How does a binder grip a surface where charged side chains surround a few greasy ones and loops leave their backbone exposed? It must cover the nonpolar patches while replacing the hydrogen bonds that water supplies. That is the problem facing a nanobody at this site on protein translation factor SUI1 homolog.

Target sequence: MPEICPKCGQPKELCVCGEIAKEQQKIKLHVIKRRFGKTVTLIEGFDKNVNIHELGKELRKNLACGGTVKNGVIELQGDQKKRAREILKKIGYNEALFDE

Starting nanobody: QVQLQESGGGLVQAGGSLRLSCAASGRITSKNPMGWYRQAPGKEREFVATILSSGSTDYADSVKGRFTISRDNAKNTVYLQMNSLKPEDTAVYYCAAANPFYTSPRGLTERYFAYWGQGTQVTVSS

This is the structural model for those sequences.
């Protein structure tokens, strides 16, 4: 019986999660407070060839929140860390790419 | 739980044609770049072709002019049309998908492809 990777669902022989975990660049999500107590979620660490403007647009649409993209960082209004991570995984970002 | 399933391989005589298909499901969407890699016995897996969601493509020099990668977003399926096949094209062909929203197929090295199919055998006889 082939073992199944719990992270990606592929047989262990086809799984690349270990190789992904060795990647030098991880996606980081963290929540910070701005002036007047406003909370924002920052997402960074994407490869330079990723169109983060289009990705940011997709995230804002799926979360129904405001935000912006600048200096390689996606900024989302509110505490969206958990929800944004789930959407990123849904559209194809392997869990091994995320920094804790 | 299969996210990439190749089909269309087989035995063909030199000069012939085959079309490979790769049906994607689950986490893979039309936003993910897709590609084809191949591995001949005793050799390392090598790049064949890449396509972005935008339609931008890139090919290995050894297949330019003979192979065409294309994509049907409605079916979430990518194709590799292989014409003028040569015995040196004999290999297992793997469909692969990378994380979404990449802007250039040229920058997508093998390490960026997070998802792989199980492969389909193509054998080209003389």
């Amino acid at each position: 019986m082939p073992e199944i990777c719990p992270k990606c669902g592929q047989p262990k022989e086809l799984c690349v999660c270990g190789e992904i975990a060795k990647e030098q660049q991880k996606i980081k999500l963290h929540v910070i407070k701005r002036r007047f107590g406003k909370t924002v979620t920052l997402i960074e660490g994407f490869d330079k060839n990723v169109n983060i403007h289009e990705l940011g647009k997709e995230l804002r649409k799926n979360l129904a929140c405001g935000g912006t993209v600048k200096n390689g960082v996606i900024e989302l209004q509110g505490d969206q860390k958990k929800r944004a991570r789930e959407i990123l995984k849904k559209i194809g970002y392997n869990e091994a790419l995320f920094d804790e | 739980q299969v996210q990439l399933q190749e089909s269309g391989g087989g035995l063909v005589q030199a000069g012939g044609s085959l079309r490979l298909s790769c049906a994607a499901s689950g986490r893979i969407t039309s936003k993910n770049p897709m590609g084809w890699y191949r591995q001949a016995p005793g050799k390392e897996r090598e790049f064949v072709a890449t396509i972005l969601s935008s339609g931008s493509t890139d090919y290995a020099d050894s297949v330019k002019g003979r192979f065409t990668i294309s994509r049907d977003n409605a079916k979430n399926t990518v194709y590799l049309q292989m014409n003028s096949l040569k015995p040196e094209d004999t290999a297992v062909y793997y469909c692969a998908a990378a994380n979404p929203f990449y802007t250039s197929p040229r920058g997508l090295t093998e390490r960026y492809f997070a998802y792989w199919g199980q492969g389909t055998q193509v054998t080209v006889s003389s």

Every structure and binding outcome here is a computer prediction, with nothing measured. Numbering runs sequentially along each chain, and residues belong to the nanobody unless marked as the target's. Each variant is built on, and compared with, the current lead.

## Position 101

Phe101, in the CDR3 loop, rests against target Glu54, Leu55 and Glu58. Does alanine in place of Phe101 improve binding, or is it a liability?

Result: It's a predicted liability. No reliable pose emerges, probably because a methyl group cannot cover the helix as a ring does.

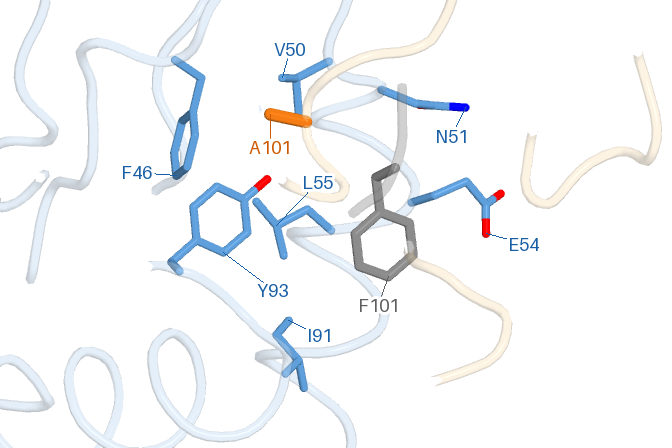
Alanine in place of Phe101 near target Glu54 and Leu55, with the old side chain gray, the new orange and target residues blue. Each close-up shows one of several predicted models, with close polar atoms joined by dashes; the text follows the consensus of the predictions, so the two can differ.

## Position 102

Tyr102 lies against target Asp47, Asn49 and Val50. Is binding worse or better with arginine in place of Tyr102?

Result: Worse, as modelled, with no dependable pose. A possible attraction to the aspartate apparently cannot replace aromatic packing.

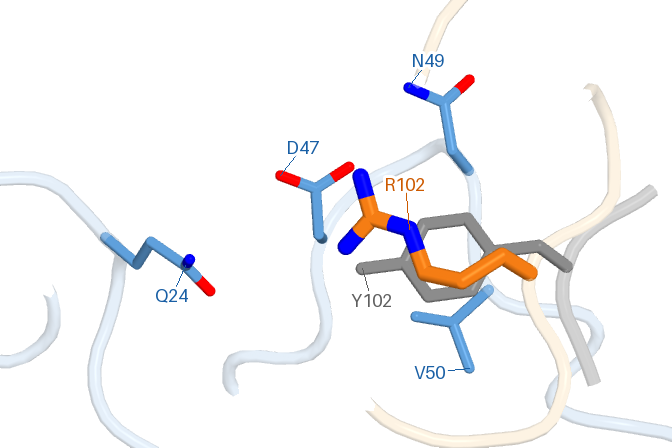
Arginine in place of Tyr102, near target Asp47, Asn49 and Val50.

## Positions 101 and 112

Consider tyrosine in place of Phe101, against the target helix, with glutamate in place of Tyr112, which hydrogen-bonds to target Asp47. Does this raise, lower or preserve binding?

Result: It lowers predicted binding, and the pose is uncertain. Glutamate may repel the aspartate, though neither mutation is isolated.

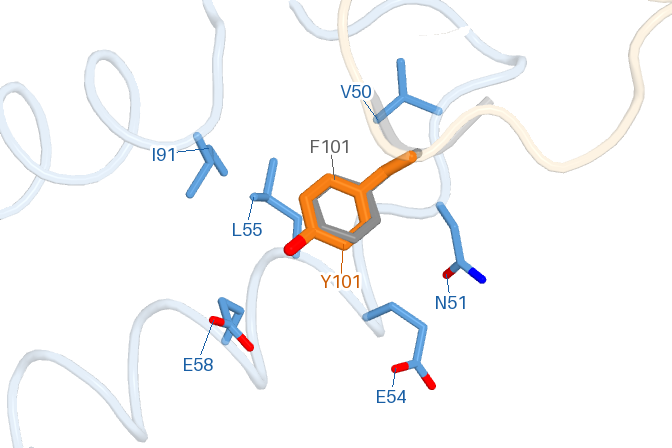
Tyrosine in place of Phe101, near target Glu54, Leu55 and Glu58.

## Positions 99 and 101

Asn99 touches target Tyr93, and Phe101 meets the helix. Is binding preserved with glycine in place of Asn99 and tyrosine in place of Phe101?

Result: Preserved and greatly improved in the prediction; this becomes the current lead. The pose shifts, Gly99 forms a backbone hydrogen bond with target Gly92, and Tyr101 bonds to target Glu58. Arg27 reaches target Asn62 and Ile91, while some contacts elsewhere disappear. Glycine's small size and flexibility may let the backbones meet.

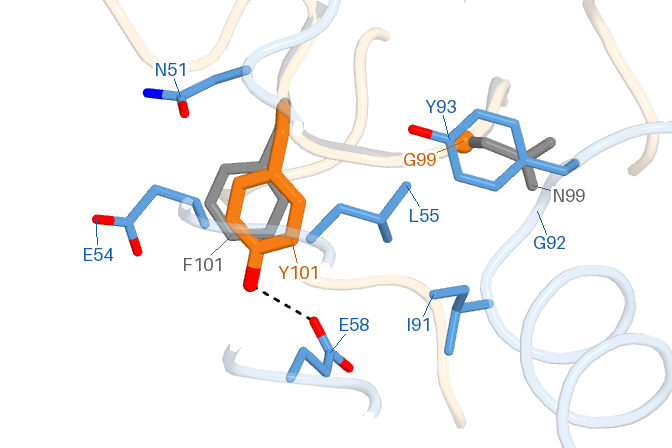
Glycine in place of Asn99 and tyrosine in place of Phe101, near target Glu58, Gly92 and Tyr93.

## Position 98

Ala98 only grazes target Ile91 and Gly92. Does proline in place of Ala98 help binding, or hinder it?

Result: It severely hinders predicted binding, leaving no trustworthy pose. Proline's constrained backbone may distort the base of CDR3.

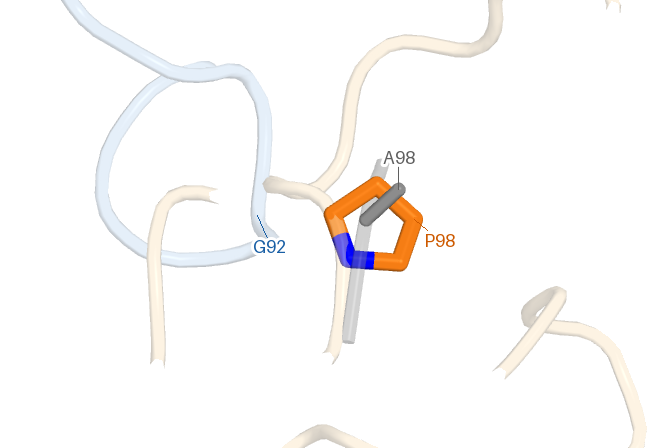
Proline in place of Ala98, near target Gly92.

## Positions 99 and 111

Gly99 pairs with target Gly92; Arg111 hydrogen-bonds to target Gln25, Asn94 and Ala96. Is binding worse or better with asparagine in place of Gly99 and alanine in place of Arg111?

Result: Far worse, by prediction, with no settled pose. Restoring asparagine may undo the backbone fit, and shortening arginine may add to the cost.

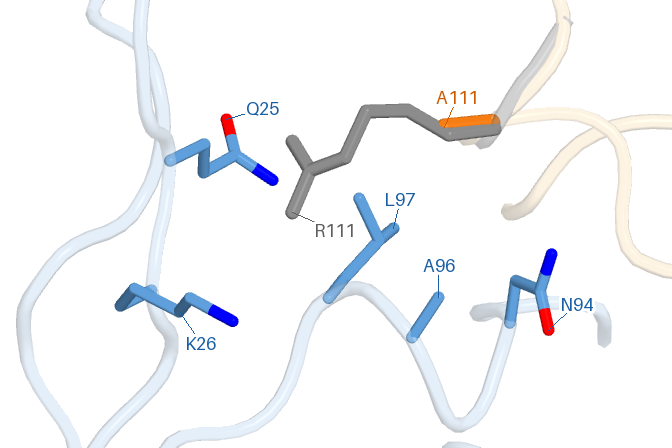
Alanine in place of Arg111, near target Gln25, Ala96 and Leu97.

## Positions 112 and 114

Tyr112 contacts target Gln25, Asp47 and Leu97; Ala114 touches target Gly92 and Asn94. Consider aspartate in place of Tyr112 and proline in place of Ala114. Does binding rise, fall or hold?

Result: Predicted binding falls sharply. Asp112 scarcely reaches the target. Pro114 keeps alanine's contacts, but Phe113 loses its backbone bond to target Asn94. Negative charge, backbone strain or both could be responsible.

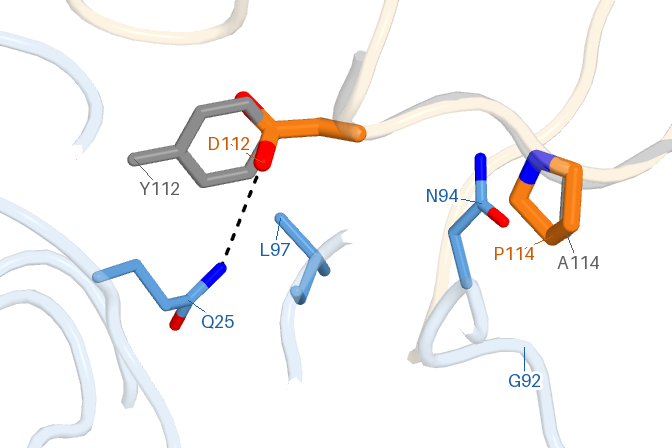
Aspartate in place of Tyr112 and proline in place of Ala114, near target Gln25, Asn94 and Leu97.

## Position 104

The backbone of Ser104 hydrogen-bonds to target Asn49. Is binding preserved with glutamate in place of Ser104?

Result: No, computed binding is reduced. Glu104 touches that asparagine without the bond, and Arg111 loses its bond to target Ala96. The longer side chain may nudge the loop.

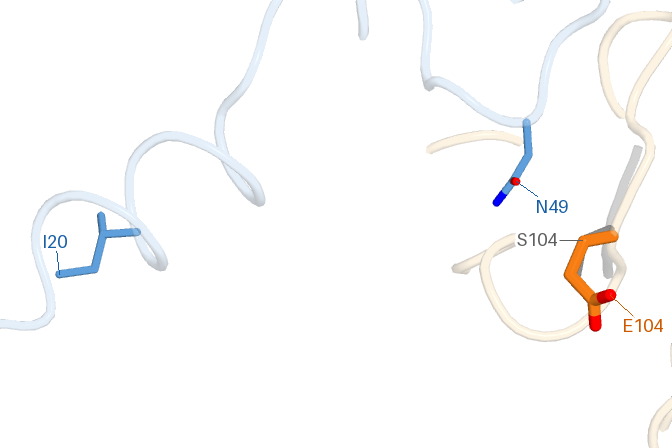
Glutamate in place of Ser104, near target Ile20 and Asn49.

## Positions 101 and 106

Tyr101 covers target Glu54, Leu55 and Glu58, while Arg106 just brushes target Asn49. Do asparagine in place of Tyr101 and threonine in place of Arg106 improve binding, or are they a liability?

Result: They're a large predicted liability, with no reliable pose. Losing the ring is the likelier cause, given alanine's earlier result.

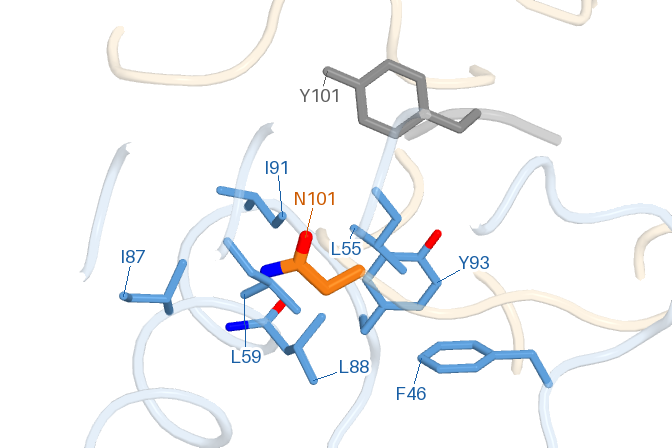
Asparagine in place of Tyr101, near target Leu55, Ile91 and Tyr93.

## Positions 106 and 114

Arg106 skims target Asn49, and Ala114 sits against target Gly92 and Asn94. Is binding worse or better with tryptophan in place of Arg106 and threonine in place of Ala114?

Result: Much worse in the model, which cannot place the nanobody with confidence. Added bulk at either position may crowd the interface.

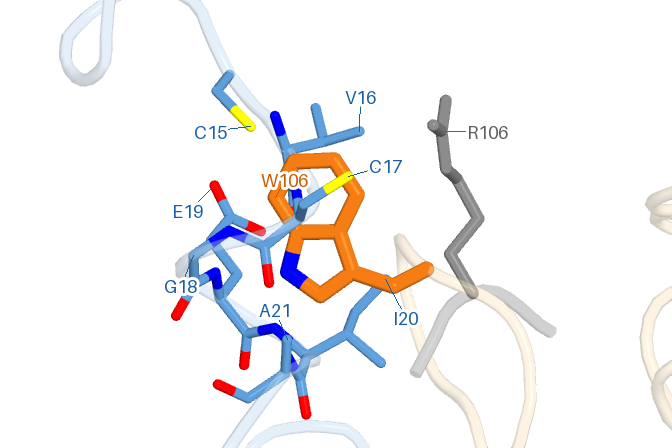
Tryptophan in place of Arg106, near target Glu19 and Ile20.

## Positions 101 and 115

Tyr101 meets target Glu54 and Glu58; Tyr115 bonds to the backbone of target Lys89 and Lys90. Consider lysine in place of both tyrosines. Does this raise, lower or preserve binding?

Result: It greatly lowers expected binding, and no clear pose remains. Charge seems a poor substitute for the ring at 101, and Lys115 may repel the target's lysines.

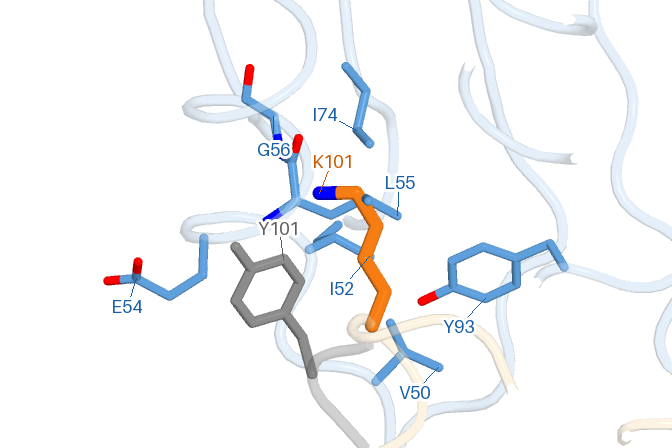
Lysine in place of Tyr101, near target Glu54 and Leu55.

## Position 33

Pro33, in CDR1, makes no lasting contact with the target. Is binding preserved with alanine in place of Pro33?

Result: Preserved and improved, as predicted by the model; this becomes the current lead. Ala33 makes no lasting contact either. Thr103 gains hydrogen bonding to target Asn49, while Tyr101 and Phe113 give up some contact. The effect is presumably indirect, and the contacts do not fully explain it.

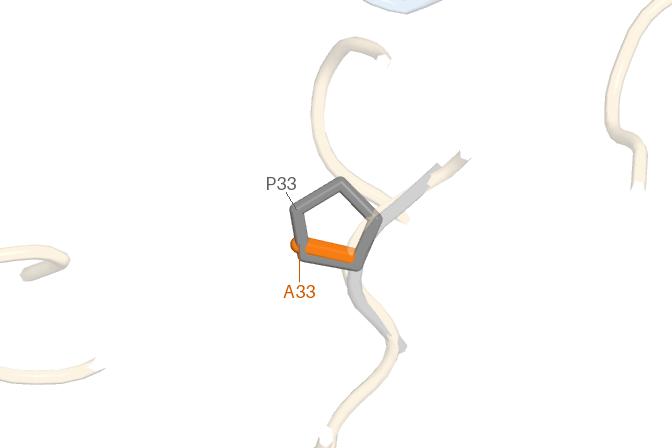
Alanine in place of Pro33, with no target residue close enough to show.

## Positions 27 and 112

Arg27 contacts target Asn62 and Ile91; Tyr112 contacts target Gln25, Asp47 and Leu97. Do tyrosine in place of Arg27 and methionine in place of Tyr112 help binding, or hinder it?

Result: Neither; the prediction is about neutral, and the current lead stays. Tyr27 leans on target Lys90 and Met112 on target Leu97, while Phe113 regains its bond to target Asn94. These contacts may offset the lost hydrogen bonds.

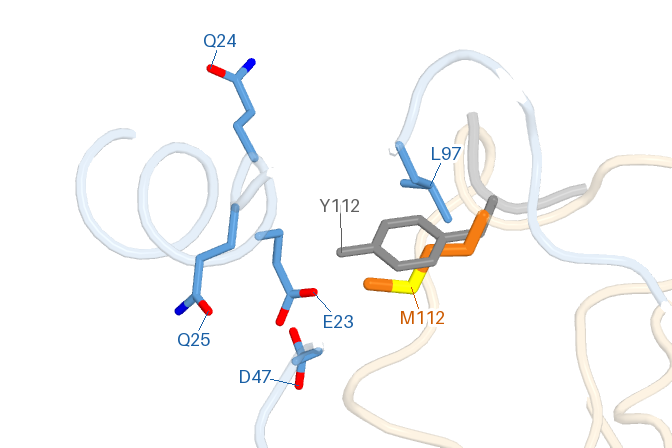
Methionine in place of Tyr112, near target Gln25, Asp47 and Leu97.

## Position 99

Gly99 bonds backbone to backbone with target Gly92. Is binding worse or better with isoleucine in place of Gly99?

Result: Far worse, as computed, without a credible pose. A branched side chain probably blocks the close approach that glycine allows.

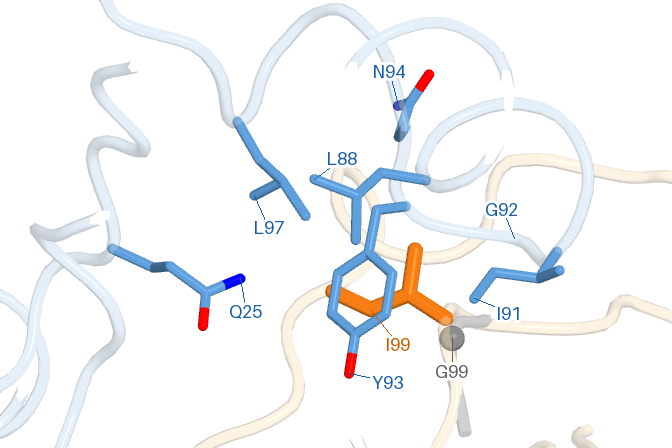
Isoleucine in place of Gly99, near target Ile91, Gly92 and Tyr93.

## Positions 103 and 112

Thr103 hydrogen-bonds to target Asn49, and Tyr112 to target Asp47. Consider leucine in place of Thr103 and asparagine in place of Tyr112. Does binding rise, fall or hold?

Result: Predicted binding roughly holds, and neither mutation is kept. Leu103 retains the backbone bonds and lies along target Asn49, Val50 and Asn51, perhaps compensating for the faint contact that Asn112 makes.

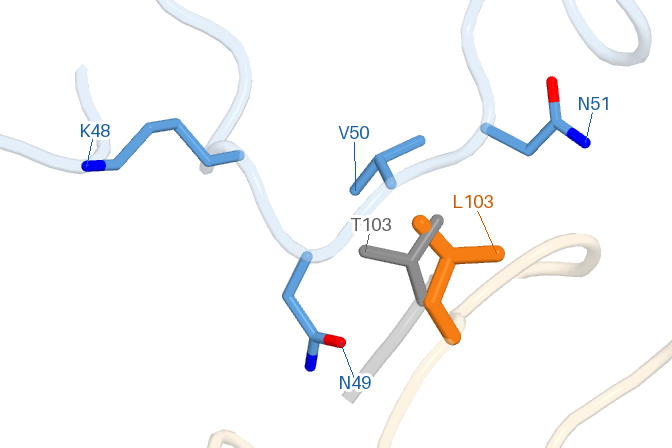
Leucine in place of Thr103, near target Asn49, Val50 and Asn51.

## Positions 101 and 106 again

Tyr101 hydrogen-bonds to target Glu58, and Arg106 now touches target Glu19. Is binding preserved with phenylalanine in place of Tyr101 and lysine in place of Arg106?

Result: Yes, essentially preserved in the prediction; the current lead stands. Phe101 keeps the helix packing without the side-chain bond, and Lys106 has no consistent contact. The hydroxyl seems dispensable, suggesting that Gly99 drives much of the earlier large gain.

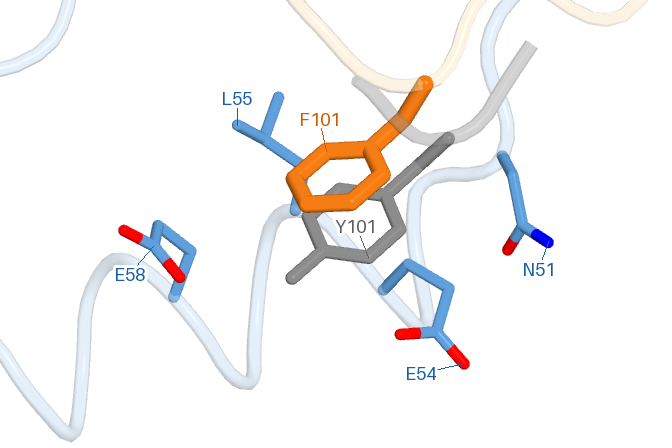
Phenylalanine in place of Tyr101, near target Glu54, Leu55 and Glu58.

## What this target wants

The best design carries alanine in place of Pro33, glycine in place of Asn99 and tyrosine in place of Phe101. Its interface is confidently modelled, and its predicted binding far exceeds the starting nanobody's.

Final sequence: QVQLQESGGGLVQAGGSLRLSCAASGRITSKNAMGWYRQAPGKEREFVATILSSGSTDYADSVKGRFTISRDNAKNTVYLQMNSLKPEDTAVYYCAAAGPYYTSPRGLTERYFAYWGQGTQVTVSS

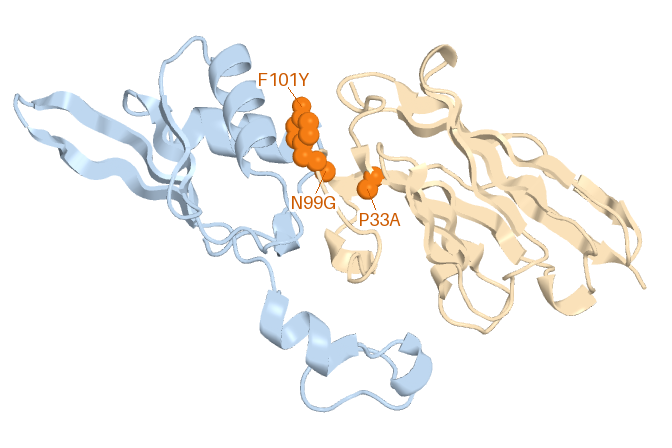
The final complex, with the target pale blue, the nanobody pale orange and the mutated side chains as orange spheres.

The predictions favor a CDR3 whose backbone pairs with the target's: Gly99 with target Gly92, Tyr101 with target Asn51, and Thr103 with target Asn49. They favor glycine at 99, aromatic rings at 101 and 102, serine over glutamate at 104 and, away from the contact surface, alanine over proline at 33. Arg111, Ala114 and Tyr115 seem worth keeping, although each is changed only alongside another mutation. Paired variants also suggest that 103 accepts leucine and that 112 accepts neutral methionine or asparagine.

The predictions argue against bulk at 99, losing the ring at 101 or 102, and proline at 98, and less certainly against acids at 112 or proline at 114. Acidic target residues may invite positive charge, but here the model prefers aromatic packing and a close backbone fit.